Scientist: Which surface of ribosome-binding factor A from Nitrospirota does this nanobody cover?

The target sequence is: MSFAVQEYKRTNRIGDQIKMEVADILTTKIRDPRIGFVTVTSVEVSDDLKHAKIFVTVQKDQDAKQAFMGLRKATGFVRAELSRRLQIRRVPEVAFLPDESTEKISHILDLLDRIEKEKR

The starting binder is: QVQLQESGGGLVQAGGSLTLSCAVSGLISSLGFTGWFRQAPGKEREFVAAIRARRGNTYYTDSVKGRFTISRDNAKNTVFLQMNSLKPEDTAVYYCAAIFKFYNLVTGLKIELEYWGQGTQVTVSS

Predicted complex (target, then binder):
Amino acid sequence: MSFAVQEYKRTNRIGDQIKMEVADILTTKIRDPRIGFVTVTSVEVSDDLKHAKIFVTVQKDQDAKQAFMGLRKATGFVRAELSRRLQIRRVPEVAFLPDESTEKISHILDLLDRIEKEKR
Amino acid sequence: QVQLQESGGGLVQAGGSLTLSCAVSGLISSLGFTGWFRQAPGKEREFVAAIRARRGNTYYTDSVKGRFTISRDNAKNTVFLQMNSLKPEDTAVYYCAAIFKFYNLVTGLKIELEYWGQGTQVTVSS
Repeated sequence: MSFAVQEYKRTNRIGDQIKMEVADILTTKIRDPRIGFVTVTSVEVSDDLKHAKIFVTVQKDQDAKQAFMGLRKATGFVRAELSRRLQIRRVPEVAFLPDESTEKISHILDLLDRIEKEKR
Repeated sequence: QVQLQESGGGLVQAGGSLTLSCAVSGLISSLGFTGWFRQAPGKEREFVAAIRARRGNTYYTDSVKGRFTISRDNAKNTVFLQMNSLKPEDTAVYYCAAIFKFYNLVTGLKIELEYWGQGTQVTVSS
């Protein structure tokens, strides 16, 4: 209770910044077509700030294995770019992981886009 | 840094009205959607309403059509949910959510970022 609203942890702030910067890095600096269309749903930074888990969903009509191969290949570059952009002493190791959660905004947006296209 | 700040929740009698607000800061030029979701105790979070940032198209779940209206203040990047004719089954924590969209025109790569607010409680008493 007292921790969620007022006491936004430093790791959450770093995670939010990483989330923003990763979107820009992937869209402007990465040329791997395997990644395609992905949604970054959350970033979790370990308490010691050494690791960052970037949770991703991949568009359902896309080869998820190829997308994660592309993301995995990009991790070194992404970390290097983060070190240039973040104002922190040590940049976390980065890993892209599938988001296994069941309720996602991306599923709802797919429905809304389908409804608009069909004009129901 | 992106922030979604909800306000306007509270206790209201059945048949009453409430207006929720969600102020969005950061990445405004990339904002694609803002919307509302709700979660009642013991239930899964469900979609309520959404508005497309550029075109302003609105979408509603069936149970709130005609009673709820989503709108946006052009000047302040604030999205409102006007809730009228409230029923006890509308009782829930209401979450603002946003999708930010990024494109690479050369590669066709598309990245979306998903953000959630902290939630605001709405309680409708009978």

Colleague: It covers an exposed strand edge around target Val38 and Val40, the helical face bearing target Ala23 and Thr27, and the C-terminal helix. CDR3 pairs with the strand, while framework side chains meet the C-terminal helix. Numbering is sequential along each chain, without an antibody scheme. The structures and all effects on binding are computed, so take them as plausible estimates rather than measurements.

Scientist: What comes of giving the binder tryptophan in place of Tyr59 and aspartate in place of Thr107?

Colleague: That variant is far inferior by the score to the parent sequence, meaning the best design so far. Binder Tyr59 rests against target Leu112 and Glu116, and binder Thr107 against target Arg31. The variant cannot be placed reliably, so its contacts offer no explanation.

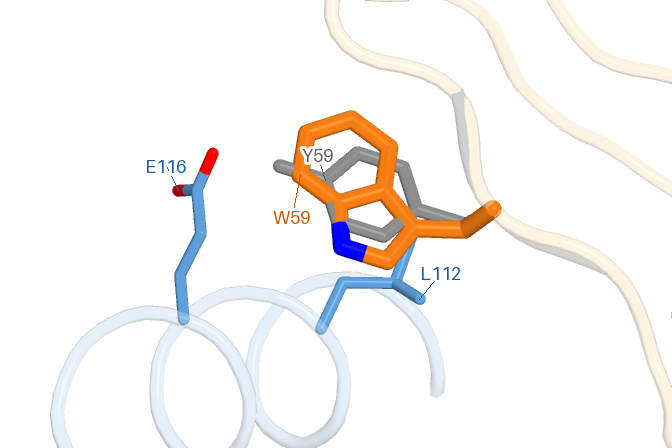
Tryptophan (orange) in place of Tyr59 (gray), overlaid on the parent pose, with target Leu112 and Glu116 (blue). In every panel, a dashed line is a polar contact in that particular model; the text goes by what most predictions agree on, which may be fewer bonds.

Scientist: And arginine in place of Tyr59, with leucine in place of Glu114?

Colleague: This is superior by the score and becomes the parent sequence. The pose shifts, and in CDR2, Arg59 forms a salt bridge with target Glu118, although it approaches the like-charged target Arg114. In CDR3, Leu114 keeps the backbone hydrogen bonds to target Lys19 and Val40 and the packing against target Thr41, but leaves target Ile105. An uncharged side chain may suit that spot, though either substitution could be responsible.

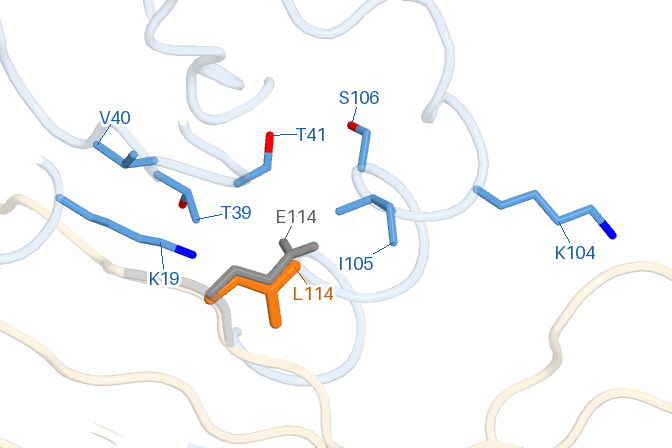
Leucine in place of Glu114, with target Lys19, Val40, Thr41 and Ile105.

Scientist: What about alanine in place of Val106 and glycine in place of Lys110?

Colleague: By the score, it is inferior. Binder Val106 only grazes target Arg31, and alanine has no lasting contact. Glycine still pairs with the strand through its backbone, but gives up lysine's packing against target Phe37 and salt bridge to target Asp113. Those losses may matter in this parent.

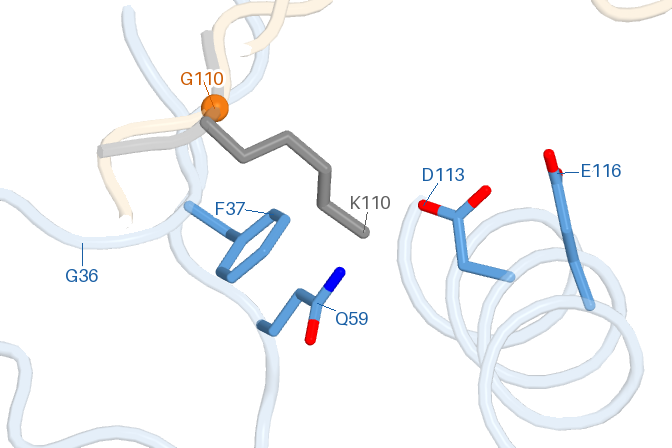
Glycine in place of Lys110, with target Gly36, Phe37 and Asp113.

Scientist: How about serine in place of both Asn57 and Leu109?

Colleague: The pair is superior by the score and is carried forward. In CDR2, Ser57 exchanges faint contacts for a hydrogen bond to target Glu116. In CDR3, Leu109 lies against target Ile35 and Gly36, whereas serine hydrogen-bonds to that glycine's backbone. A small hydroxyl group plausibly suits exposed backbone, but the two effects cannot be separated.

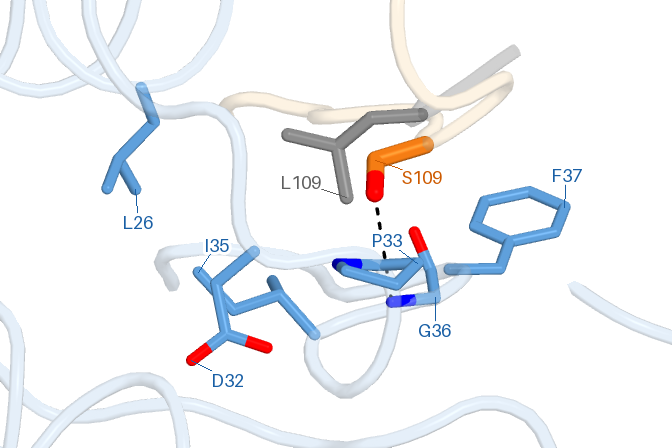
Serine in place of Leu109, with target Pro33, Ile35 and Gly36.

Scientist: What happens with leucine in place of Phe33 and lysine in place of Glu112?

Colleague: The result is superior by the score, giving a new parent sequence. Binder Glu112 sits near target Asp113, acid beside acid. Lysine keeps the strand pairing and forms salt bridges with target Asp110 and Asp113. Turning repulsion into attraction is a likely benefit, though Leu33 in CDR1 also adds contact with target Leu112.

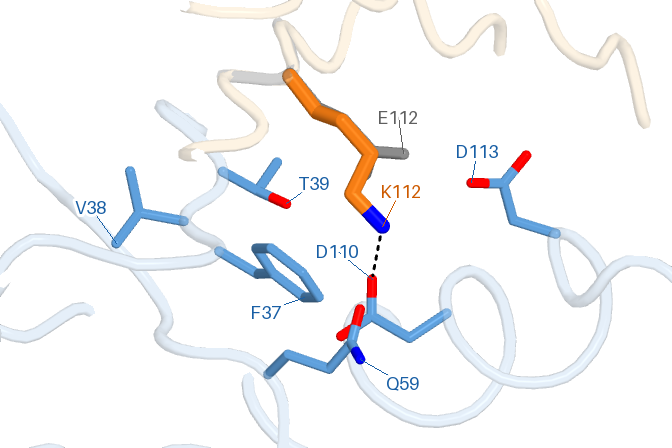
Lysine in place of Glu112, with target Thr39, Asp110 and Asp113.

Scientist: And tyrosine in place of Thr58, with glutamate in place of Val106?

Colleague: The score is about level, so the parent sequence stays. Binder position 58 has no stable contact either way. Glutamate lies against target Arg31 as valine does, with no predicted salt bridge despite their opposite charges.

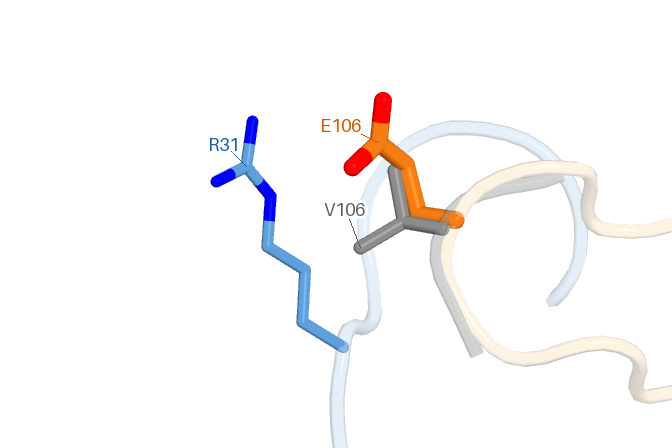
Glutamate in place of Val106, with target Arg31.

Scientist: What of tyrosine in place of both Arg55 and Leu113?

Colleague: That is far inferior by the score. Binder position 55 stays peripheral. Binder Leu113 nestles against target Ala23 and Val40; tyrosine keeps both and hydrogen-bonds to the alanine's backbone, but binder Ile111 loses its contact with that alanine. The larger ring may crowd this hydrophobic patch.

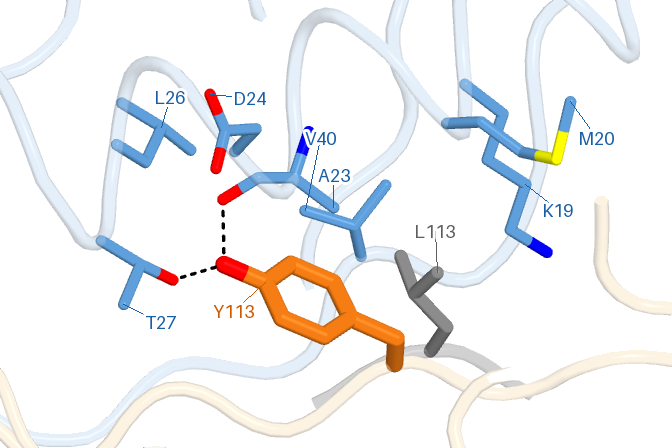
Tyrosine in place of Leu113, with target Lys19, Ala23 and Val40.

Scientist: Suppose there is aspartate in place of Ser109 and arginine in place of Lys110?

Colleague: It comes out inferior by the score. Aspartate preserves serine's hydrogen bond to target Gly36. Arginine gains a salt bridge to target Asp113, but loses the backbone pairing with target Gly36 and nears the positive target Lys117. Those costs may outweigh the bridge.

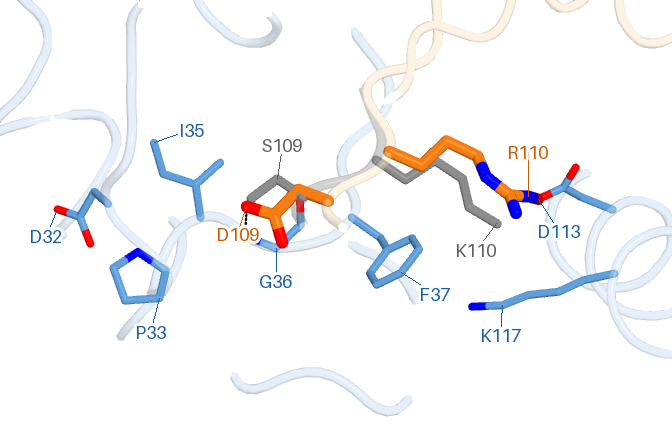
Arginine in place of Lys110 and aspartate in place of Ser109, with target Gly36, Phe37, Asp113 and Lys117.

Scientist: How does arginine in place of Ser30 fare with glycine in place of Lys110?

Colleague: It roughly ties by the score and is not kept. Binder position 30 makes no consistent contact before or after. Glycine loses the packing on target Phe37 but retains the backbone bonds to target Gly36 and Val38. In this parent the lysine has no salt bridge to lose, which may explain why glycine is tolerated here, although the accompanying substitution also differs.

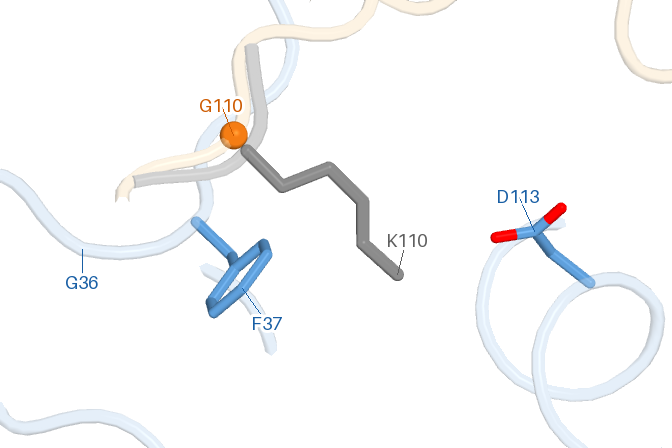
Glycine in place of Lys110, with target Gly36, Phe37 and Asp113.

Scientist: And tryptophan in place of Leu27, with phenylalanine in place of Leu114?

Colleague: By the score, this variant is inferior by a wide margin. In CDR1, tryptophan meets target Met20 just as leucine does. Binder Phe114 keeps its backbone bonds and contact with target Leu109, but trades target Thr41 for target Ile108. The ring may fit poorly between strand and helix.

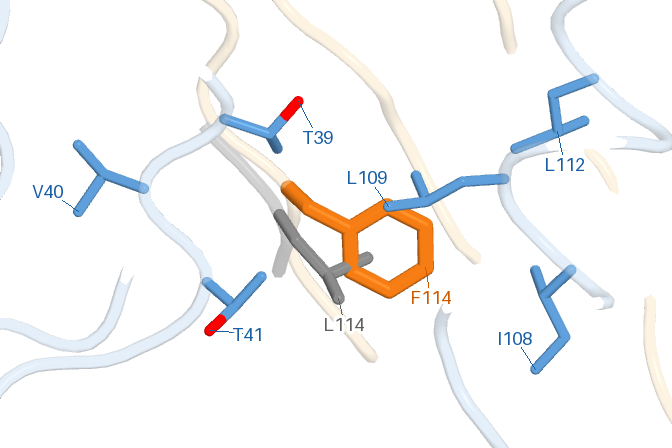
Phenylalanine in place of Leu114, with target Thr41, Ile108 and Leu109.

Scientist: What about leucine in place of Ser109 and tryptophan in place of Tyr115?

Colleague: This one is inferior by the score. Leucine spreads over target Pro33, Gly36 and Phe37, but cannot make serine's side-chain hydrogen bond. Tryptophan reaches beyond target Lys19 to target Asp16 and Met20. Broader contact apparently does not compensate for the lost bond or the added bulk.

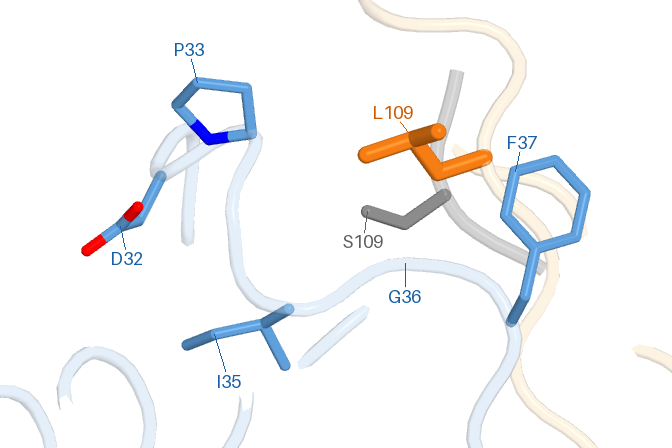
Leucine in place of Ser109, with target Pro33, Gly36 and Phe37.

Scientist: What follows from valine in place of Ser57 and threonine in place of Tyr103?

Colleague: The score is essentially unchanged, and the parent sequence stands. Binder Ser57 now only skims target Glu118, while valine rests on target Glu116. Either residue at binder position 103 merely brushes target Thr27, so both sites seem marginal here.

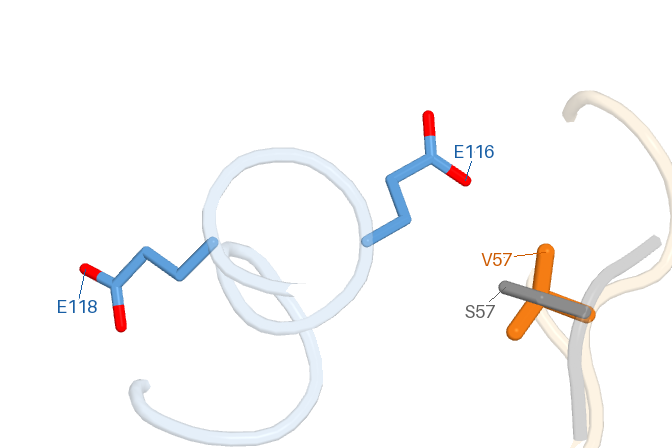
Valine in place of Ser57, with target Glu116 and Glu118.

Scientist: And glutamine in place of Arg52, with methionine in place of Tyr103?

Colleague: It is comparable by the score, and neither is adopted. In CDR2, Arg52 hovers along target residues 112 to 116, and glutamine settles against target Glu116. Methionine, like tyrosine, hardly reaches target Thr27.

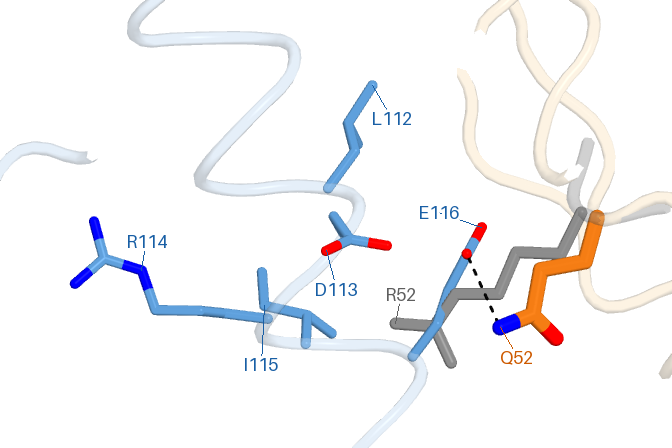
Glutamine in place of Arg52, with target Leu112 through Glu116.

Scientist: How about tyrosine in place of Lys110 and histidine in place of Lys112?

Colleague: Together they are inferior by the score. Tyrosine still covers target Phe37 but loses the backbone bond to target Gly36. Histidine, usually neutral, hydrogen-bonds to target Thr39 but forfeits the salt bridges to target Asp110 and Asp113. That fits a preference for positive charge there, without isolating it.

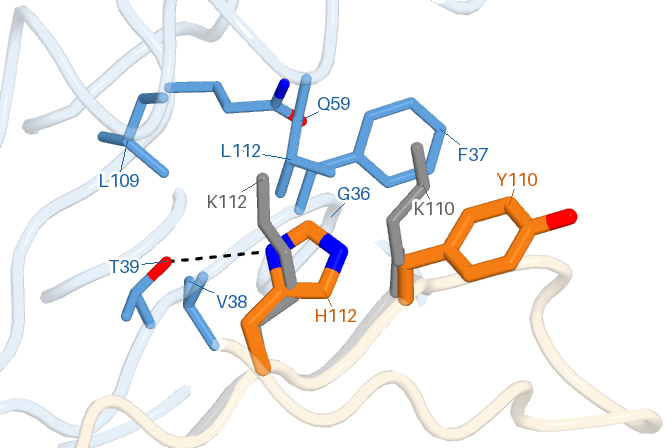
Histidine in place of Lys112 and tyrosine in place of Lys110, with target Gly36, Phe37, Thr39 and Leu112.

Scientist: What of phenylalanine in place of Asn104 and valine in place of Leu114?

Colleague: The variant is greatly inferior by the score. Binder Asn104 hydrogen-bonds to the backbone of target Leu26, Thr27 and Ile30, whereas phenylalanine offers only packing. Valine keeps its backbone bonds but, being shorter, no longer reaches target Thr41. Either loss could be costly.

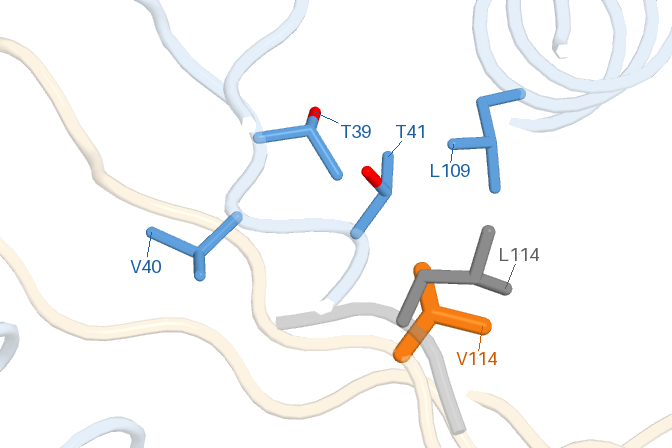
Valine in place of Leu114, with target Val40, Thr41 and Leu109.

Scientist: And phenylalanine in place of Thr107, with tryptophan in place of Tyr115?

Colleague: By the score, that pair is inferior. Phenylalanine stays on target Arg31 but swaps target Pro33 for target Thr28, and tryptophan again adds target Asp16 and Met20. Binder Asn104 and Ser109 both lose hydrogen bonds to the target backbone, suggesting that the extra bulk unsettles the loop.

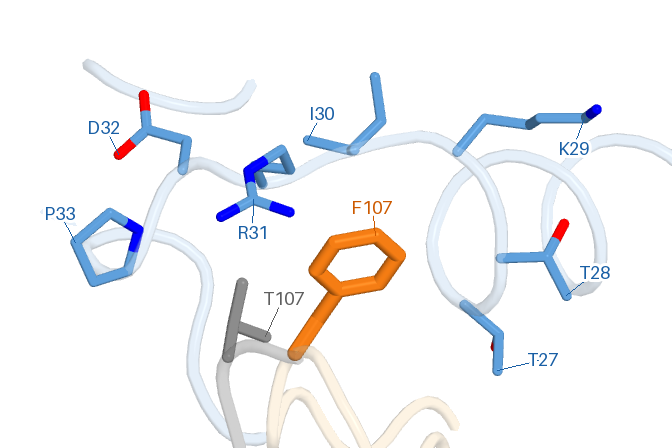
Phenylalanine in place of Thr107, with target Thr28, Arg31 and Pro33.

Scientist: What happens with glutamate in place of Lys101 and glutamine in place of Leu114?

Colleague: It is far inferior by the score. In the parent, binder Lys101 forms a salt bridge with target Asp113, and binder Leu114 lies against target Thr41 and Leu109. No dependable pose emerges for the variant, so charge repulsion and lost hydrophobic packing are only inferences.

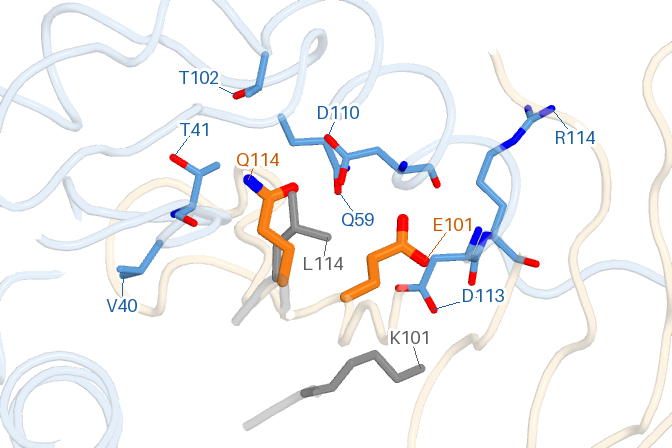
Glutamine in place of Leu114 and glutamate in place of Lys101, overlaid on the parent pose, with target Val40, Thr41, Asp110 and Asp113.

Scientist: Which design is best overall?

Colleague: It is the binder carrying Leu33, Ser57, Arg59, Ser109, Lys112 and Leu114. It is far superior to the start by the score, and its interface is predicted with confidence.

Its sequence is: QVQLQESGGGLVQAGGSLTLSCAVSGLISSLGLTGWFRQAPGKEREFVAAIRARRGSTRYTDSVKGRFTISRDNAKNTVFLQMNSLKPEDTAVYYCAAIFKFYNLVTGSKIKLLYWGQGTQVTVSS

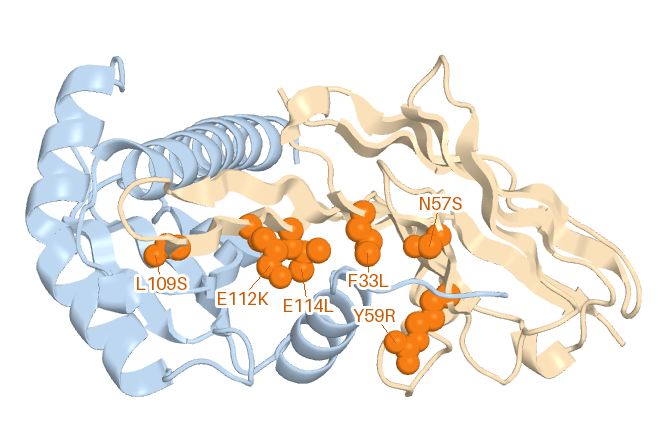
The whole final complex, with the target pale blue, the binder pale orange and side chains that differ from the start as orange spheres.

Scientist: So what does this target want from a binder?

Colleague: The predictions favor a CDR3 whose positions 110, 112 and 114 pair backbone to backbone with target Gly36, Val38 and Val40. Side-chain preferences are less certain, because the substitutions all come in pairs. They point to lysines at binder 101 and 112 facing the acidic C-terminal helix, and leucines at binder 113 and 114 fitting between the strand and its neighboring helices. Small polar residues, binder Asn104 and Ser109, satisfy exposed target backbone. Binder Phe102 and Ile111 cover target Ala23, while framework Phe37, Phe47 and Trp116 cover the hydrophobic side of the C-terminal helix.

Binder positions 30, 52, 58 and 103 appear tolerant of the changes tried. The predictions disfavor acids near target Asp113, bulky aromatics at binder 104, 107, 113 and 114, tryptophan at binder 115, and shorter or polar replacements for binder Leu114. They also weigh against buying extra packing at the expense of hydrogen bonds to the target's backbone.